# Designing a minibinder for the beta sliding clamp

How can a small protein grip a surface that offers hydrogen-bonding backbone, greasy side chains and charges side by side? Each needs a partner that repays the water it displaces. That is the problem at this site on the beta sliding clamp of Gammaproteobacteria, where a strand edge lies between a helix and acidic loops.

Target: MMKFSISREALLRPLTLVAGVVERRQTLPVLSNVLIQVEGDQVSLTGTDLEVELIGRTVASQVDQAGAATVPARKLMDICKSLPDQSDIQLAVEEGRAVLRSGRSRFTLSTLPVAEFPNIEDADGS

Starting binder, 86 residues: QSDFILLGIIGRTIYFRIGDIDYTFRFAPNPNRKVKIVRLAVDDKRRLTIILFYRPSGYVSLIIIRFGDRGRTLVFDIPRTDKDQQ

A model of the two together, with the target as the first chain:
């Protein structure tokens, strides 16, 4: 399952922009989540409201396992904001949950299946 | 110190960079109308303003993406009008 480390700022900067797309009164639960994808050392964050999508691409400090997950955008952003500046963040995905660790802090986030995250290029979700 | 750089516009997709982070902003296809980006502007509050023109309806929408001040983003709803020309 996906597992990587990243600085607070490298995650929070793109997350803040991407989360803005999902803050517009979403009615589908997965649309309140951000899609996180890790490939190589690149971390991609995607938010959508079915009419638009915004993808931000940043760099992990360490990748233990590539993969993807969706996590609540607002909760992730609030957690990151609560951490000290320059903190290192580890995010690890297990069945049905994501665990965020930083220093002595540990947070648990729900996940929704990546397959439920829409691809707006298909429009119909084939 | 986060500079905005427009990297390109291809169809319904806008590629841009803020600082060292690359972004792709994309509109879903709409079989009843095509989106044309009419204006991009960065204002003194570091907001990216995107003005859209919908063909054939002629409707105009405003999307604002805020960056720079801790990377916050404001996205206004695209006006939800029917497809009719007035």

Every structure and outcome here comes from computation, not from an assay.

At the start, binder residues 22 to 28 pair backbone to backbone with target residues 51 to 57. Binder Y23 and F25 rest against the target's nonpolar side chains, while binder R12, D20 and R26 form salt bridges. Each mutant is compared with the reference, the best design so far. Swaps always refer to the binder.

## The periphery and the acidic rim

S2, in a loop, and I64, in a strand, have no steady target contact. If you try S2F with I64E, what predicted outcome do you anticipate?

Prediction: essentially no change. Neither new side chain finds a partner, although the pose shifts and binder P29 leaves target E121.

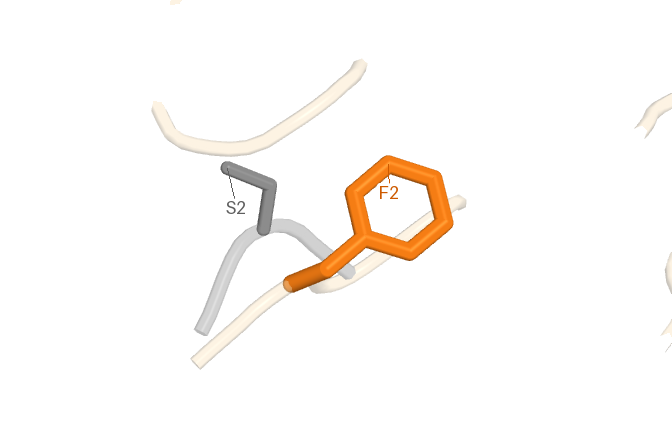
S2F, with no target residue near enough to draw; close-ups show old side chains in gray, new ones in orange and target residues in blue. In every panel, a dashed line is a polar contact in that particular model; a bond that most other predictions lack is treated as absent in the text.

What happens to computed affinity with I51T and D77E, at two strand positions clear of the target?

Prediction: it holds steady. Both remain out of contact. Binder R26 loses its salt bridge to target E121 at no apparent cost.

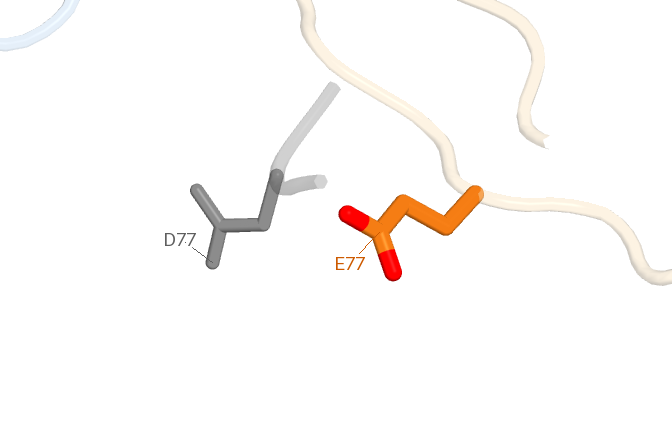
D77E, with the old binder laid onto the new pose and no target residue in range.

R26 pairs its backbone with target E53, lies against E53, I120 and E121, and forms salt bridges to both glutamates. Loop residue R70 grazes target T16. Claim: R26K with R70Y improves predicted binding. Agree or disagree?

Prediction: disagree; it is about equal. Lysine keeps the backbone bond and salt bridges but gives up packing on I120 and E121, and Y70 still only grazes T16. Arginine's broad tip seems dispensable.

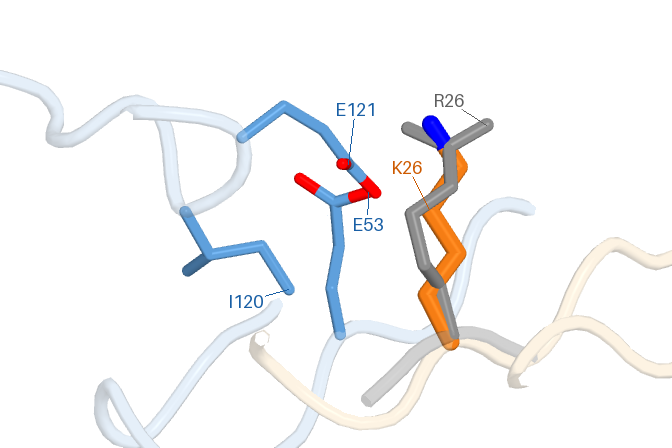
R26K beside target E53, I120 and E121.

Binder loop residue R12 also forms a salt bridge with target E121. What would you expect the model to make of R12Q together with R26K?

Prediction: essentially no change. Q12 loses the contact, K26 retains both glutamates, and binder R33 gains a bridge to target E51. Exposed ion pairs compete with water, which may make any one of them expendable.

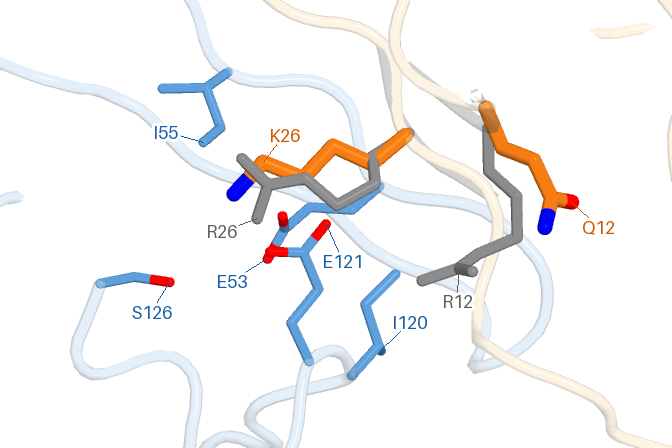
R12Q and R26K, with target residues including E53, I120 and E121.

## The binder's later strands and the target helix

Strand neighbours F76 and D77 make no lasting contact with the target. How does modelled affinity respond to F76I with D77E?

Prediction: it holds steady. The swaps conserve hydrophobicity and charge respectively, and neither reaches the target.

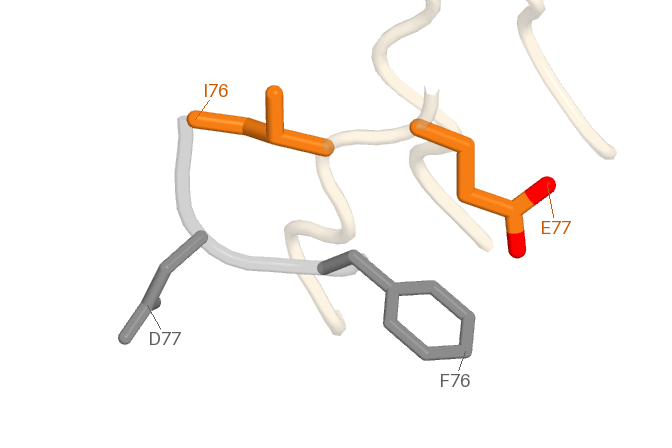
F76I and D77E, with the old binder laid onto the new pose and no target residue in range.

R66 brushes target L17, while V75, on the next strand, has no steady partner. Claim: the R66Y, V75E mutant is a better predicted binder. Do you agree?

Prediction: disagree; the two are about level. Neither new residue holds a contact, so the brush with L17 probably contributes little.

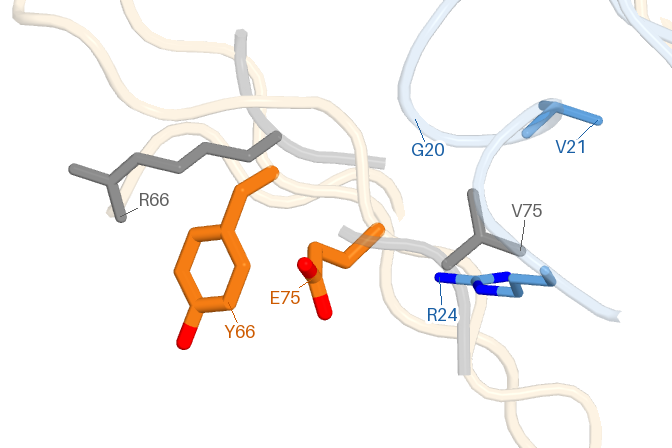
R66Y and V75E near target G20, V21 and R24.

Loop residue R72 lightly touches target T16 and L17, and D77 is out of contact. If you try R72S with D77E, what do you expect the calculation to say?

Prediction: essentially no change. The small serine settles against L17, E77 stays free, and binder P29 leaves target E121. The interface appears not to need a long cation at 72.

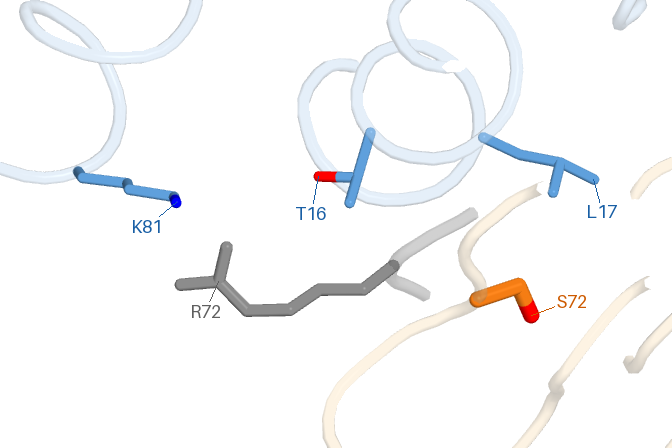
R72S near target T16, L17 and K81.

T73 skims target G20, and R80, also in a loop, has no steady contact. What happens to predicted affinity with T73V and R80L?

Prediction: it stays level. Valine replaces a hydroxyl with a methyl and meets target V21, while L80 finds no partner. The nonpolar match is sensible but perhaps too marginal to matter.

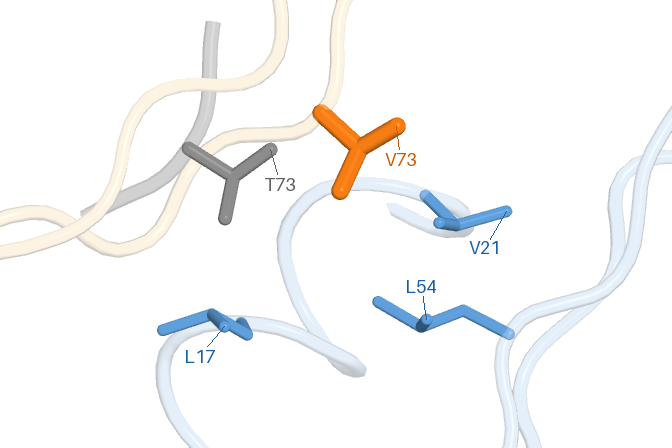
T73V near target L17, V21 and L54, with the old binder laid onto the new pose.

Now put larger residues at T73, beside target G20, and at the unpartnered V75. Claim: T73M with V75Y beats the reference in modelled binding. Agree or disagree?

Prediction: disagree; it is about equal. M73 reaches target L54 and Y75 reaches target V52. Added hydrophobic contact does not guarantee a gain, and the contacts alone do not say why.

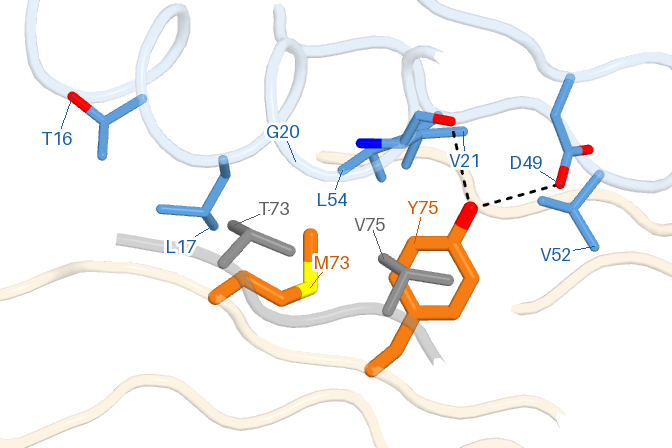
T73M and V75Y among target residues including L17, V52 and L54.

Return to the noncontacting F76 and D77. What computed outcome do you anticipate from F76R with D77E?

Prediction: essentially no change. Even trading a ring for a charge leaves both out of contact, so these positions seem to have little say in the interface.

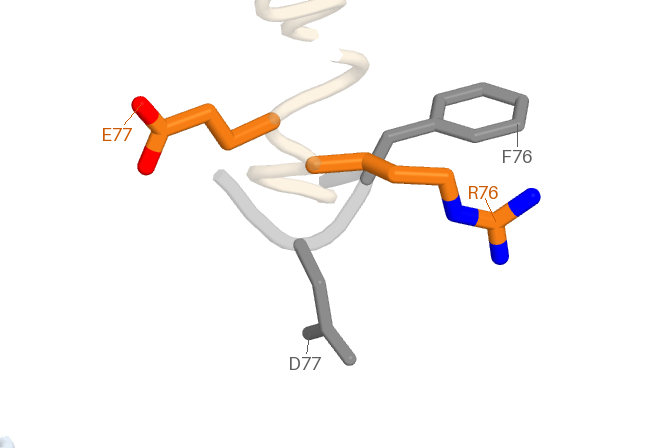
F76R and D77E, with the old binder laid onto the new pose and no target residue nearby.

## The paired strand and its surroundings

F25, on the pairing strand, rests on target V52 and L54. I37, on the following strand, has no steady target contact. What happens to predicted affinity when F25L and I37R are introduced?

Prediction: it rises sharply, and this mutant becomes the reference. L25 packs against L54, R37 has no steady partner, and the pose shifts. New salt bridges join binder R12 to target D124, binder R33 to target E51, and binder K36 to target D49. The R26 bridge to target E121 goes, as does packing by binder T24 and P29.

A smaller side chain at 25 may let the binder settle differently against the acidic loops. R37 could also contribute, through overall charge or its own strand's placement, so neither swap can take the credit alone.

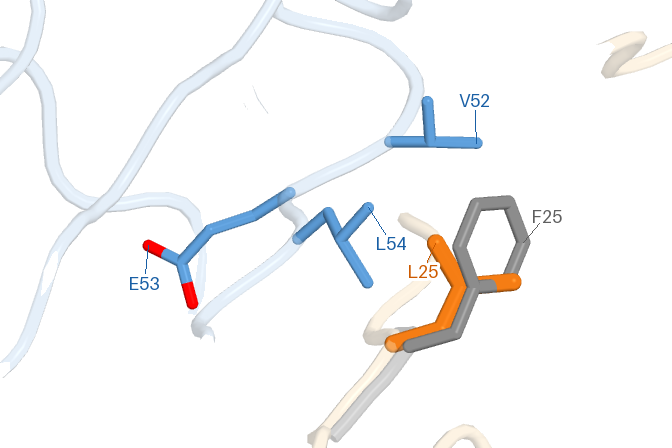
F25L against target V52, E53 and L54.

Y23 spans target P14, L17, L54 and G56, and L25 sits on L54. Claim: Y23L with L25I is a better predicted binder than the new reference. Agree or disagree?

Prediction: disagree; it binds far worse, so the reference stays. L23 no longer reaches P14, while I25 still touches L54. The pose shifts, breaking the bridge from binder R12 to target D124 and the packing of binder F16 on target L17 and A28 on target I120. Contacts gained by binder T24, R26 and F67 do not compensate.

Leucine may be too small to fill the space between the target's helix and strand, or isoleucine's branch near the backbone may fit badly at 25. This mutant cannot separate the two.

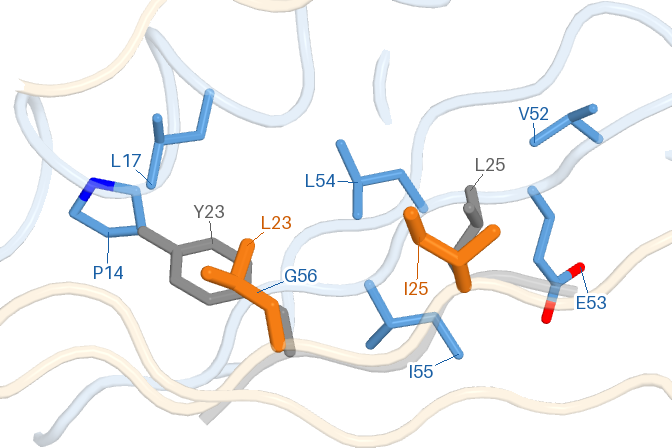
Y23L and L25I with target residues including P14, L17, L54 and G56.

S2 has no steady contact, and strand residue A41 just brushes target T16 and L17. If you try S2F with A41P, what predicted outcome do you anticipate?

Prediction: an improvement, and both swaps are carried forward in a new reference. F2 lies against target R13, P41 packs on target T16, and binder I18 gains a backbone hydrogen bond to R13. Aromatic rings pair well with arginine, and proline may stiffen the backbone beside the helix. S2F brought no gain in its earlier pairing, which hints at the proline, but the pose has since changed.

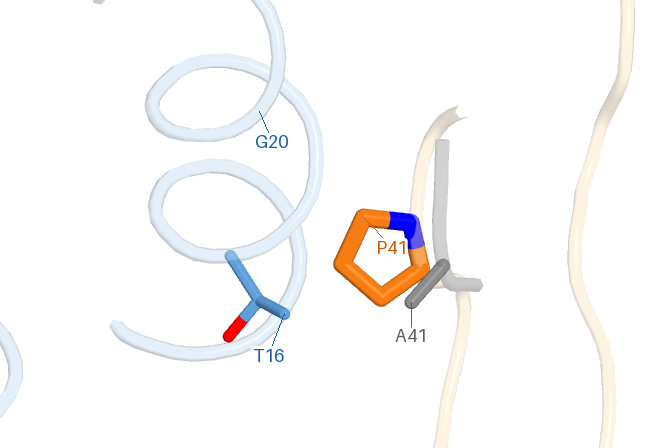
A41P beside target T16 and G20.

I21 leans on target R13 and P14. R26 now engages target E53 and E121, with a hydrogen bond to N119. How does computed affinity respond to I21V with R26H?

Prediction: it holds steady. V21 trades R13 for target G56. H26 loses the salt bridges but keeps the backbone bond to E53, touches target I120 and hydrogen-bonds to E121, which binder R12 now bridges. Binder I18, P41 and V42 lose contacts with the helix. Position 26 apparently manages without a firm positive charge.

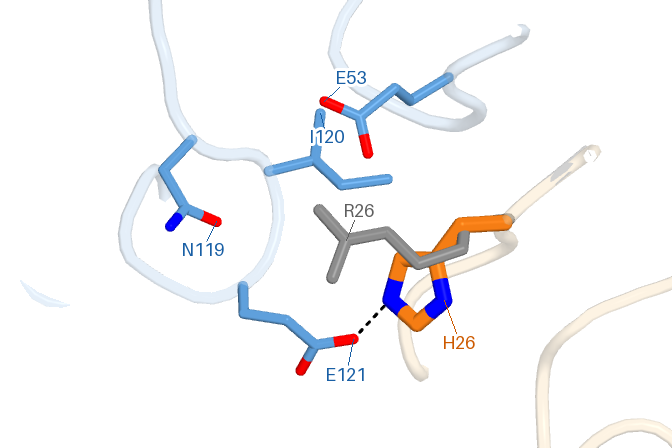
R26H among target E53, N119, I120 and E121.

## The flanking strands and loops

Loop residue K45 and strand residue I64 both stand clear of the target. Claim: K45L with I64E strengthens predicted binding. Do you agree?

Prediction: disagree; it is about equal. Neither gains a contact, so making the binder more negative at these spots seems to matter little.

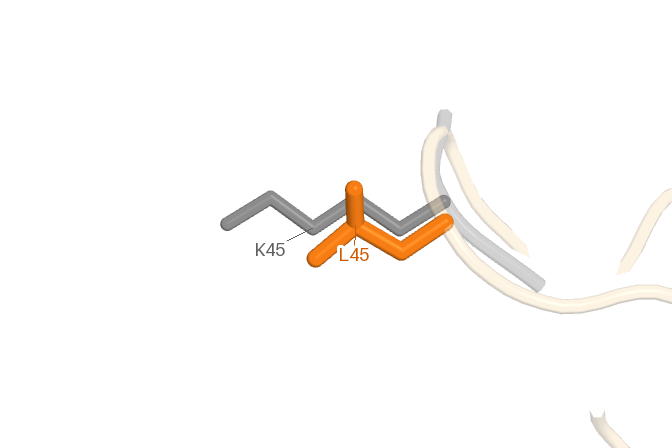
K45L, with no target residue close enough to draw.

Strand residue V38 rests against target V52, while loop residue D44 has no partner. What would you expect the model to say of V38L with D44E?

Prediction: essentially no change. L38 keeps the V52 contact, E44 stays free, and binder V42 leaves target L17. Position 38 appears to have room for either aliphatic side chain.

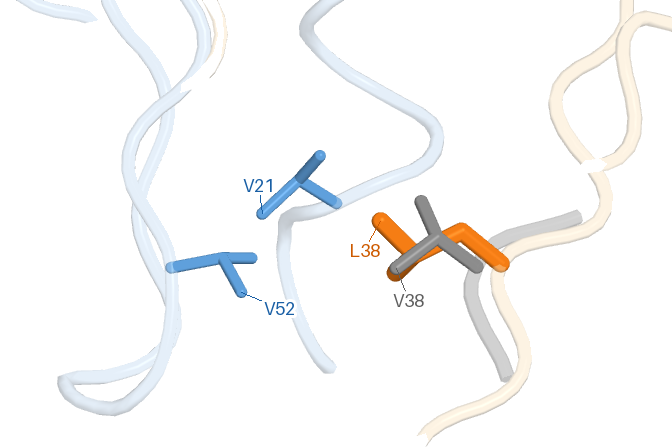
V38L beside target V21 and V52.

In the current pose, neither K45 nor T73 holds a target contact. What happens to modelled affinity with K45L and T73V?

Prediction: it stays level. Both remain unpartnered, and binder R33 stops packing on target E51. Extra hydrophobic surface presumably offers little unless the target buries it.

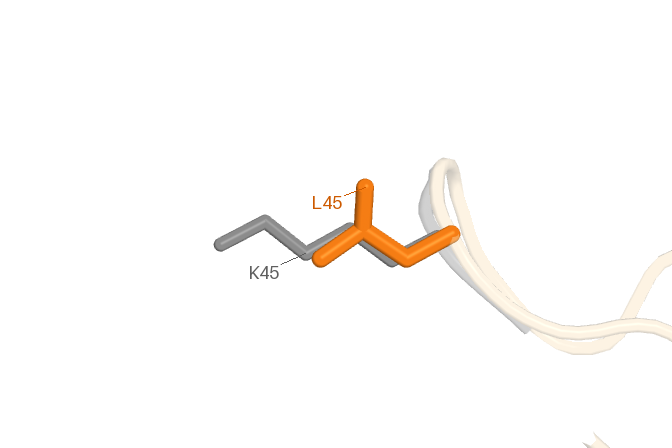
K45L, with no target residue within drawing range.

## The face along the target helix

F2 lies on target R13, and Y23 covers target P14, L17, L54 and G56. Claim: the F2V, Y23F mutant is a better predicted binder. Agree or disagree?

Prediction: disagree; it is about equal. V2 loses R13 and binder F16 leaves L17, but F23 keeps all of tyrosine's packing partners. The hydroxyl thus looks dispensable. Set beside the mutant carrying Y23L, this suggests that the ring is what matters at 23.

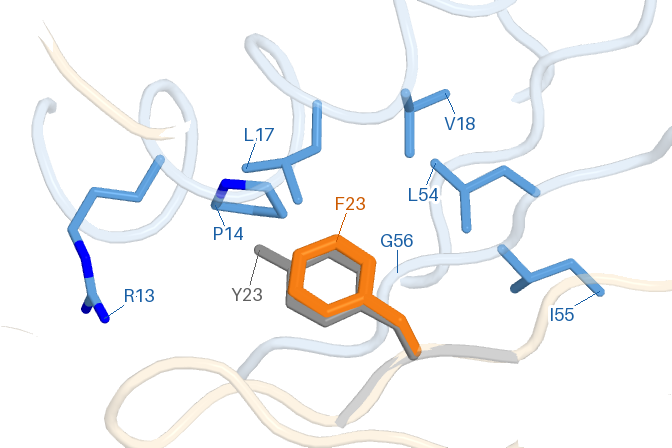
Y23F among target residues including P14, L17, L54 and G56.

F2 and I21 both touch target R13, and I21 also meets P14. If you try F2L with I21T, what computed outcome do you anticipate?

Prediction: essentially no change. L2 has no steady contact and T21 keeps only P14. The bond from binder I18 to R13 and the packing of P41 on target T16 also go. These contacts seem individually minor, so they do not fully explain the gain from S2F with A41P.

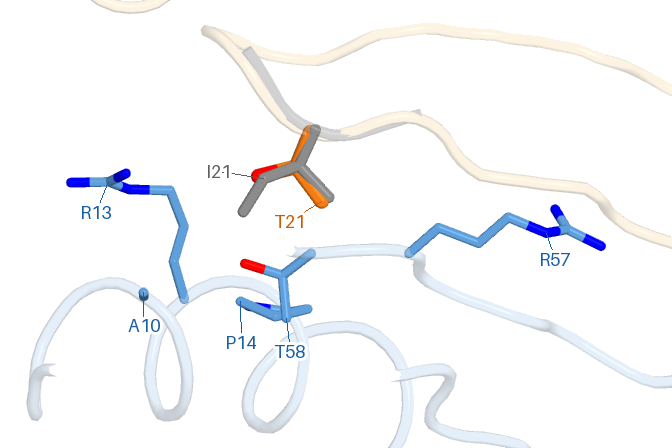
I21T near target residues including A10, R13 and P14.

## What the target asks of a binder

The best design carries S2F, F25L, I37R and A41P, and is predicted to bind far better than the start, with a confidently modelled interface.

Final binder: QFDFILLGIIGRTIYFRIGDIDYTLRFAPNPNRKVKRVRLPVDDKRRLTIILFYRPSGYVSLIIIRFGDRGRTLVFDIPRTDKDQQ

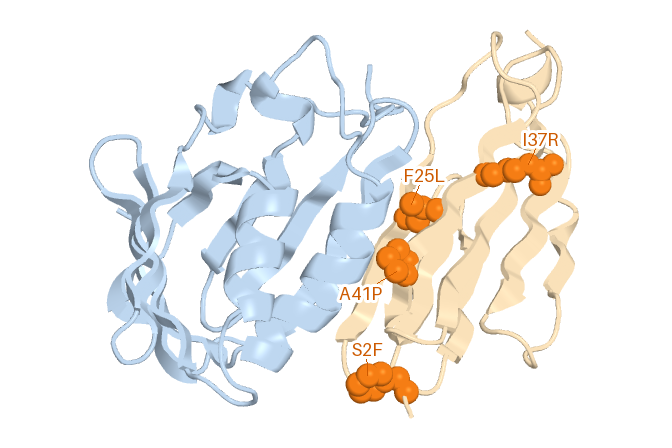
The final complex, with the target pale blue, the binder pale orange and side chains that differ from the start as orange spheres.

The predictions favor a binder strand whose residues 22, 24, 26 and 28 pair with the backbone of target R57, I55, E53 and E51. Between them, they favor tyrosine or phenylalanine at 23, covering target P14, L17, L54 and G56, and leucine at 25, over V52 and L54, as introduced alongside arginine at 37. Nonpolar binder residues F16, I18, V38, L40 and V42 extend that patch, and P41, which arrives with F2, meets the target helix.

Around this core, the favored design places binder R12, R26, R33 and K36 against the target's acidic residues, and D20 against target R13. The rim looks forgiving, since 26 accepts lysine or histidine, as do the margins, where 2 and 21 accept smaller residues.

The combination to avoid is leucine at 23 with isoleucine at 25. Swaps in the later strands and outlying loops bring no predicted gain, even when they add contacts. The largest computed changes, in both directions, come with swaps on the paired strand and a shift in how the whole binder sits.